Substitutions in a nanobody designed against RelE

The target was the bacterial addiction module toxin RelE.

Target sequence: MSRIVTFYKTIDGRCPIQYFLDSLPSKVTQKVTWILSLLEDLDVVPSSYFKKLVGTEEIWECRIQFGSNAYRIFCFFVDNSVIVLTHGFIKKSQKIPKYEIEKAEAYRRDFLERRKRHE

Starting nanobody, numbered sequentially along the chain: EVQLVESGGGLVQPGGSLRLSCAASGRISDDDPMGWYRQAPGKGRELVAGIEDPNLPDGYADSVKGRFTISRDNAKNTLYLQMNSLRPEDTAVYYCAFYEPLRVGGIPRAKSYWGQGTLVTVSS

This is the structural model for those sequences.
Amino acid sequence: MSRIVTFYKTIDGRCPIQYFLDSLPSKVTQKVTWILSLLEDLDVVPSSYFKKLVGTEEIWECRIQFGSNAYRIFCFFVDNSVIVLTHGFIKKSQKIPKYEIEKAEAYRRDFLERRKRHE
Amino acid sequence: EVQLVESGGGLVQPGGSLRLSCAASGRISDDDPMGWYRQAPGKGRELVAGIEDPNLPDGYADSVKGRFTISRDNAKNTLYLQMNSLRPEDTAVYYCAFYEPLRVGGIPRAKSYWGQGTLVTVSS
């Protein structure tokens, strides 16, 4: 079984996850690319890399540890086989800020509403 | 053109040890991730261990932490998996894989290269 990873884009064509990825050191981007490839290739991905976000019904997080930095990429599933990446950030504390979760949920709603309009 | 050949599998009793080897032909960049994967009968393929961070190996499956050790010999272009305290649940075909990042517009992608696999059976 394989999945397809894709990027969310705003209505005006901006791609928040791409801006985040462009800001990363090249070695971090290489690790992100590997983890995303695992999401496409493997049925089971270790929870150290990919986990459902506690307190939400629909948001998942990609977890990238590199050196002393913890990176997070939020995403959601469409039809169990498509993973849509919303955005990423560096985790500065043990708690994920609520605004990051709310942002991912808003991007998900926007994506699903526009997909429905195009049928 | 990277080719991967796994070896070292076999039948072993619970509590035993095996060392798997993965010989790679062709060039592998220090930055390209490598790893060991396994597929048990009737189950999906899972990551066993990865080696990508030169300072801190990671990616161990929870079920193998403390028992398995991934290592790499750059001079021999060979990846190893030391498996200790083996359990019947570790019975699977073990695969070595190498992921080469691709420059593709839009979504970051990697081309994966897989060996043919080596069978590990843990049984009394």
């Amino acid at each position: 079984m394989s999945r397809i990873v894709t990027f969310y884009k705003t209505i005006d064509g901006r791609c928040p996850i791409q801006y985040f990825l462009d800001s990363l050191p090249s070695k971090v981007t290489q690790k992100v690319t590997w983890i995303l490839s695992l999401l496409e290739d493997l049925d089971v991905v270790p929870s150290s890399y990919f986990k459902k976000l506690v307190g939400t019904e629909e948001i998942w997080e990609c977890r990238i540890q590199f050196g002393s930095n913890a990176y997070r990429i939020f995403c959601f599933f469409v039809d169990n086989s498509v993973i849509v990446l919303t955005h990423g950030f560096i985790k500065k504390s043990q708690k994920i800020p609520k605004y990051e979760i709310e942002k991912a949920e808003a991007y998900r709603r926007d994506f699903l509403e526009r997909r429905k309009r195009h049928e | 053109e990277v080719q991967l050949v796994e070896s070292g599998g076999g039948l072993v009793q619970p509590g035993g040890s095996l060392r798997l080897s993965c010989a790679a032909s062709g060039r592998i960049s220090d930055d390209d991730p490598m790893g060991w994967y396994r597929q048990a009968p009737g189950k999906g393929r899972e990551l066993v261990a990865g080696i990508e961070d030169p300072n801190l190996p990671d990616g161990y499956a929870d079920s193998v932490k403390g028992r398995f050790t991934i290592s790499r010999d750059n001079a021999k272009n060979t990846l190893y998996l030391q498996m200790n305290s083996l359990r019947p649940e570790d019975t699977a075909v073990y695969y070595c894989a190498f992921y080469e990042p691709l420059r593709v517009g839009g979504i970051p992608r990697a081309k994966s290269y897989w060996g043919q696999g080596t069978l590990v059976t843990v049984s009394s």

Every structure and outcome described here was a computational prediction, and none was measured in the laboratory.

1. The first mutant, D31->W/Y99->K/P108->L/S112->R, had far weaker predicted binding than the starting design, which remained the parent sequence. In the parent's CDR3, Y99 lay against target helix residues W34, S37 and L38 and hydrogen-bonded to D41, which binder S112 only grazed. Binder P108 rested on target F7, L21 and T33, while D31 in CDR1 formed a salt bridge with target K27. The mutant could not be placed reliably, so its contacts were unknown and no single substitution could be blamed.

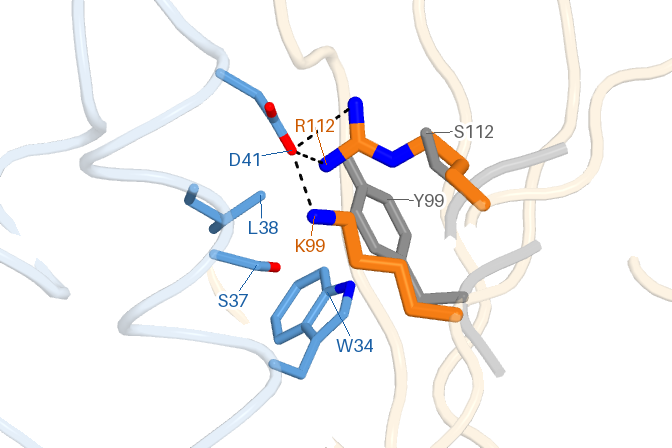
Y99->K and S112->R are shown with target W34, S37, L38 and D41, with old side chains in gray, new ones in orange and target residues in blue. In every panel, a dashed line is a polar contact in that particular model; only those that persist from model to model count as bonds in the text.

2. D58->N/S112->L also weakened predicted binding greatly and was discarded. In CDR2, D58 had made a salt bridge with target K31 and a hydrogen bond to target Y49. No dependable arrangement emerged for the mutant. Asparagine lacks the charge needed for that bridge, a plausible cause, although leucine near target D41 could also have contributed.

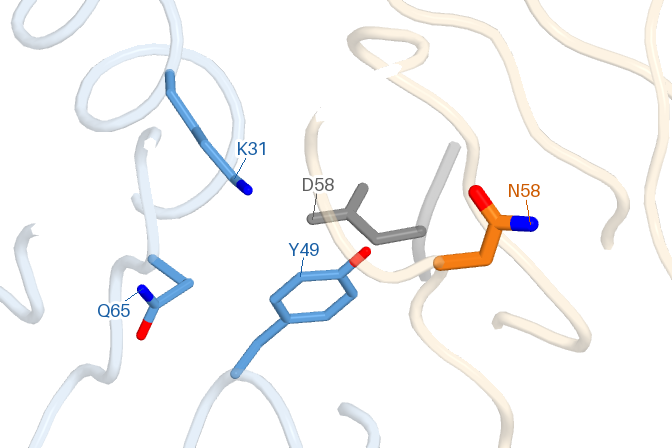
D58->N is shown beside target K31, Y49 and Q65.

3. With P33->A/E52->L/G59->I/G106->R, predicted binding was weaker, and the parent sequence was retained. A33 in CDR1 still touched target W34, and L52 in CDR2 kept target K31 while adding W34. Binder I59 replaced a backbone hydrogen bond to target Y49 with packing against Y49 and W34. In CDR3, R106 engaged target Q18 and D22, where glycine had only brushed Q18, and binder D53 gained a salt bridge with target K27. However, framework Y37 lost its hydrogen bond to target W34, and binder D58 its bridge to target K31. These polar losses may have outweighed the additions.

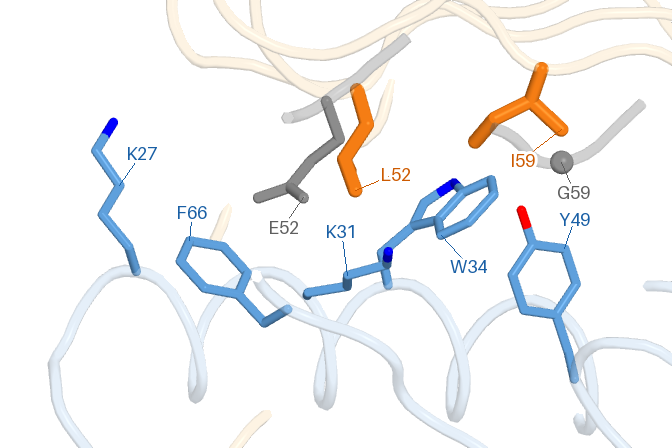
E52->L and G59->I appear with target K27, K31, W34, Y49 and F66.

4. Predicted binding was much weaker for P54->W/D58->E/Y99->L/R109->Q, which was not kept. P54 in CDR2 had no stable target contact, but the other substitutions lengthened the acid paired with target K31, removed the aromatic ring beside target W34 and neutralized the CDR3 partner of target E40. Without a trustworthy model of the complex, these effects could not be separated.

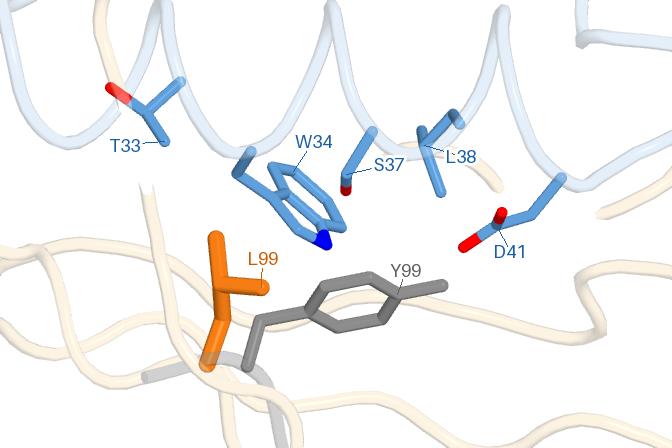
Y99->L is drawn among target T33, W34, S37, L38 and D41.

5. D31->Q/Y99->M/I107->A/R109->S likewise gave far weaker predicted binding, leaving the parent sequence unchanged. It removed the charges paired with target K27 and E40, shortened the CDR3 side chain resting on target F7 and eliminated the hydroxyl group of binder Y99. The mutant's position on the target was again uncertain, and any of these changes could have mattered.

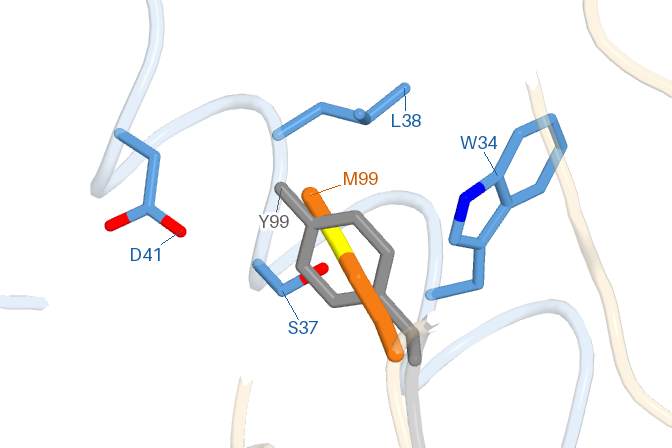
Y99->M is shown with target W34, S37, L38 and D41.

6. Y99->H/P108->T strengthened predicted binding and became the parent sequence. Binder H99 kept an aromatic ring against target W34 and hydrogen-bonded to S37, giving up tyrosine's contacts with L38 and D41. Binder T108 left target F7 and T33 but stayed on L21 and formed hydrogen bonds with Q18, including through the backbone. Unlike proline, threonine offers both a hydroxyl and a backbone NH, which may have suited this polar helix residue. Binder D31, P101 and R103 also gained packing against target K27, T33 and Q18, respectively. Neither substitution could be credited alone.

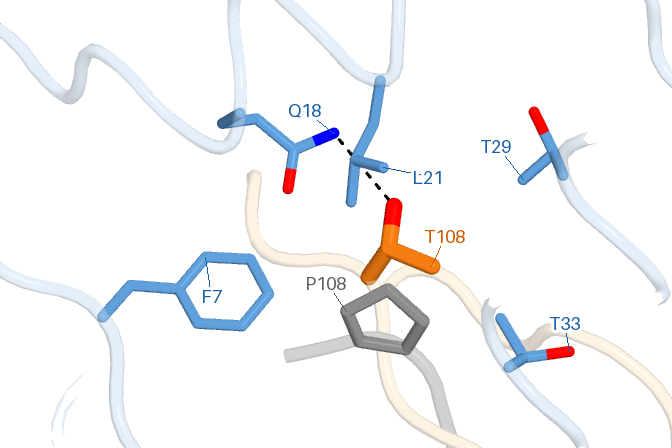
P108->T appears with target F7, Q18, L21, T29 and T33.

7. The single CDR1 substitution D32->N made predicted binding stronger again and was carried forward. Both aspartate and asparagine only skimmed target Q30, so the contacts did not explain the benefit of removing this negative charge.

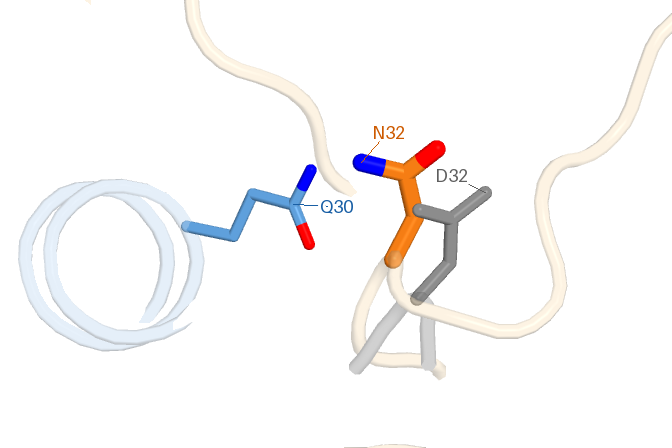
D32->N is shown near target Q30.

8. R109->H left predicted binding essentially unchanged and was not adopted. Arginine had formed a salt bridge with target E40 and a hydrogen bond to the backbone of target V5, whereas histidine made only marginal contact with target T33. The arginine's interactions therefore appeared dispensable in this parent sequence.

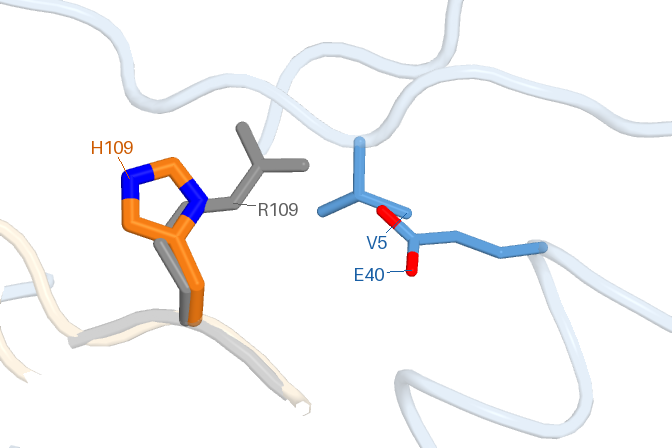
R109->H is drawn with target V5 and E40.

9. For P101->A/I107->L, predicted binding was comparable to that of the parent sequence, which was kept. In CDR3, A101 retained target T33 but lost Q30, and L107 stayed on target F7 while exchanging K9 for Q18. Binder D31 and R103 no longer lay against target K27 and Q18. These shifts were either unimportant or offset one another.

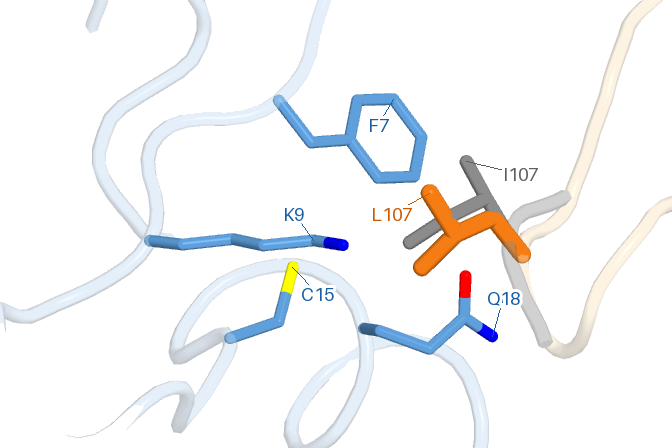
I107->L is shown with target F7, K9, C15 and Q18.

10. D53->G/I107->L also made no appreciable difference to predicted binding and was set aside. Glycine removed the CDR2 salt bridge with target K27, while leucine added target Q18 to the existing contacts with F7 and K9. Binder R103 lost its packing with target Q18, and binder R109 its bridge to target E40. The K27 bridge seemed inessential, unless leucine compensated for it.

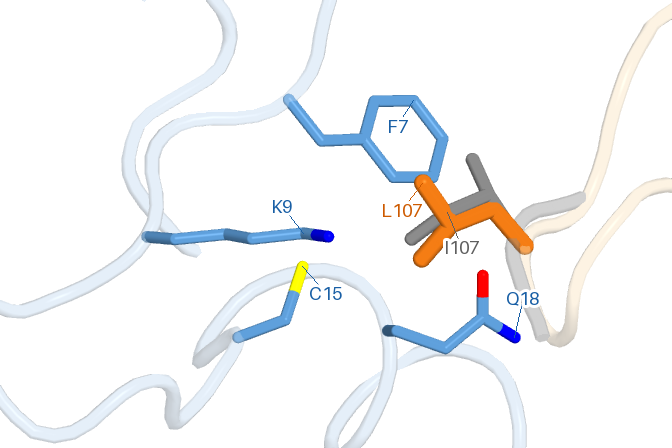
I107->L in this mutant appears beside target F7, K9, C15 and Q18.

11. Predicted binding held steady with R103->V, and the parent sequence stayed in place. Arginine had reached from CDR3 to lie along target Q18 and pair with D22, whereas valine made no lasting contact. Binder R109 also lost its links to target V5 and E40. These salt bridges apparently contributed little, as is common when charged groups can interact with water instead.

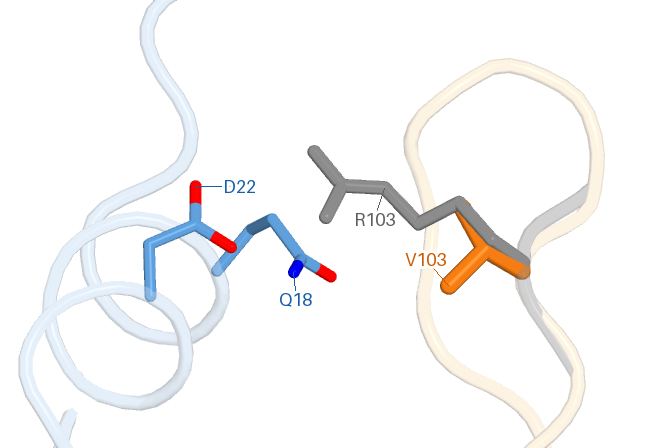
R103->V is shown with target Q18 and D22.

12. T108->L weakened predicted binding and was rejected. Leucine kept target L21 and added T29 and T33, but the hydrogen bonds to target Q18 disappeared, as did the one between binder H99 and target S37. Binder R103 and R109 lost contacts with target Q18 and E40, although those losses had been tolerated before. This isolated substitution suggested that the hydrogen bonding supported by threonine was worth more than extra nonpolar surface.

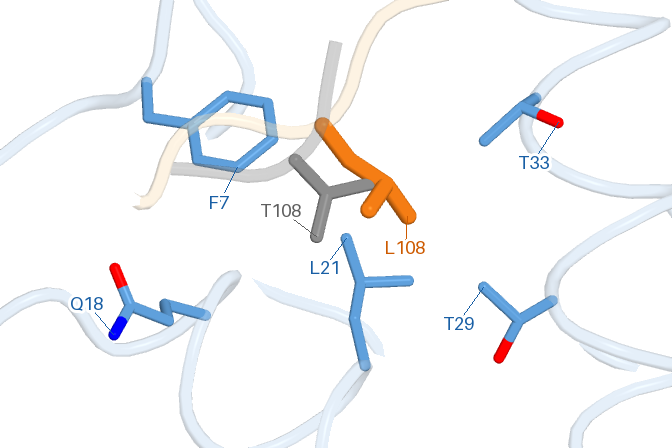
T108->L is drawn among target F7, Q18, L21, T29 and T33.

13. D31->V/N32->D/R103->S/I107->W produced far weaker predicted binding and was dropped. Binder V31 lost target K27 and scarcely reached Q30, while binder D32 and S103 had no persistent contacts. Binder W107 remained on target F7 but touched L36 instead of K9. Framework L47 gained target P46, yet binder P33 and P101 lost target Q30 and T33, respectively, and binder T108 lost its backbone hydrogen bond to target Q18. Reversing the favorable substitution at position 32 probably contributed, and the bulky tryptophan may have displaced CDR3.

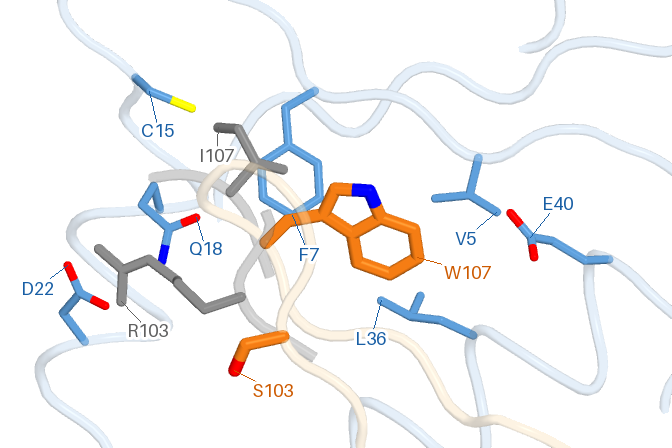
I107->W and R103->S appear with target residues including F7, Q18, D22 and L36.

14. With E52->L/I107->L/R109->L/A110->P, predicted binding was stronger, and this mutant became the parent sequence. Binder L52 gave up the salt bridge with target K31 and contact with F66, but lay against K31 and W34. Binder L107 added target Q18 to F7 and K9, and binder L109 traded polar links to target V5 and E40 for packing against F7. Binder P110 touched target L36 and S37, where alanine had touched T33 and S37. Binder R103 and T108 lost packing with target Q18 and L21, respectively. Better nonpolar coverage of target F7, W34 and L36 plausibly explained the gain, although no substitution was isolated. E52->L had also appeared in the third mutant, so it did not guarantee improvement.

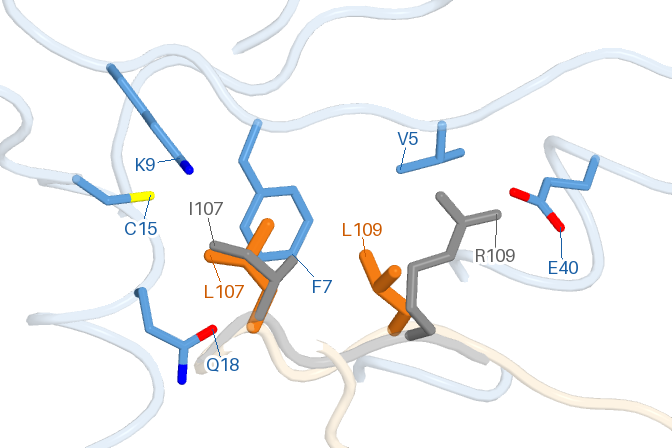
I107->L and R109->L are shown with target V5, F7, K9, C15, Q18 and E40.

15. P54->I/L107->N left predicted binding about the same and was not carried forward. Binder P54 had only grazed target K27, and isoleucine found no steady partner. Binder N107 kept target F7 but lost K9 and Q18, while binder D31 regained its salt bridge with target K27. Position 107 thus tolerated a polar side chain, at least in this combination.

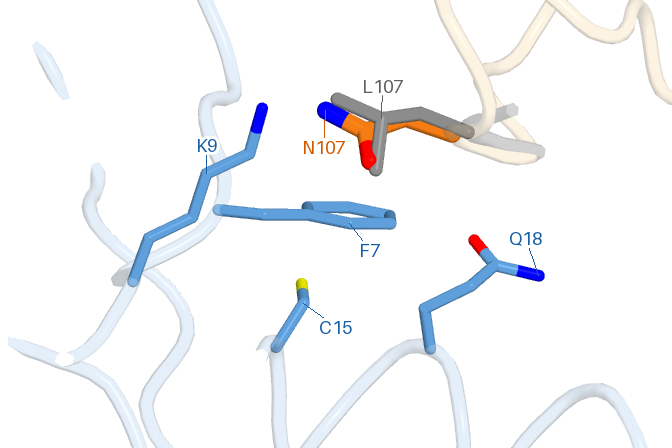
L107->N is drawn beside target F7, K9, C15 and Q18.

The best design overall was the fourteenth mutant, which carried D32->N/E52->L/Y99->H/I107->L/P108->T/R109->L/A110->P relative to the start. Its interface was confidently modelled, and its predicted binding was far stronger than that of the starting nanobody.

Final sequence: EVQLVESGGGLVQPGGSLRLSCAASGRISDDNPMGWYRQAPGKGRELVAGILDPNLPDGYADSVKGRFTISRDNAKNTLYLQMNSLRPEDTAVYYCAFHEPLRVGGLTLPKSYWGQGTLVTVSS

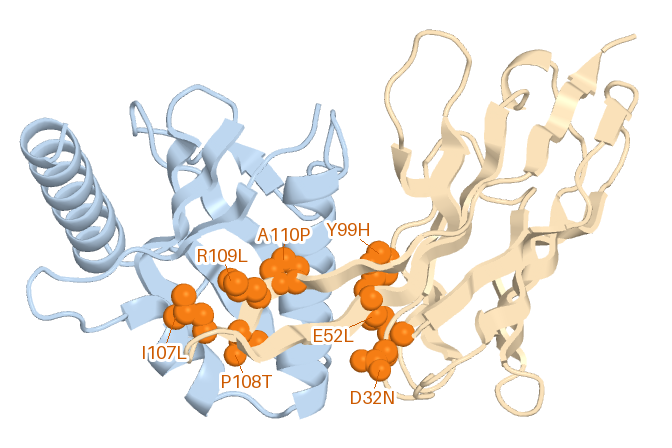
The whole final complex is shown with the target in pale blue, the binder in pale orange and side chains that differ from the start as orange spheres.

Taken together, the predictions favored a binder that surrounded target W34 with rings and nonpolar side chains, supplied by P33, Y37, L47, L52 and H99. Polar contacts framed this patch: binder Y37 and H99 hydrogen-bonded to target W34 and S37, the acidic binder D58 engaged target K31 and Y49, and binder G59 made a backbone hydrogen bond with Y49. In CDR3, the preferred arrangement placed a small hydrogen-bonding residue, threonine, at 108 against target Q18, leucines at 107 and 109 against target F7, and proline at 110 against target L36 and S37. Asparagine was favored over aspartate at binder position 32, for reasons the contacts did not reveal.

Salt bridges from binder positions 103 and 109 appeared optional. The predictions argued most directly against leucine at binder position 108. Replacing binder D58 or G59, placing lysine, leucine or methionine at 99, or putting tryptophan at 107 also accompanied weaker predicted binding, but only alongside other substitutions, so those cautions were less certain.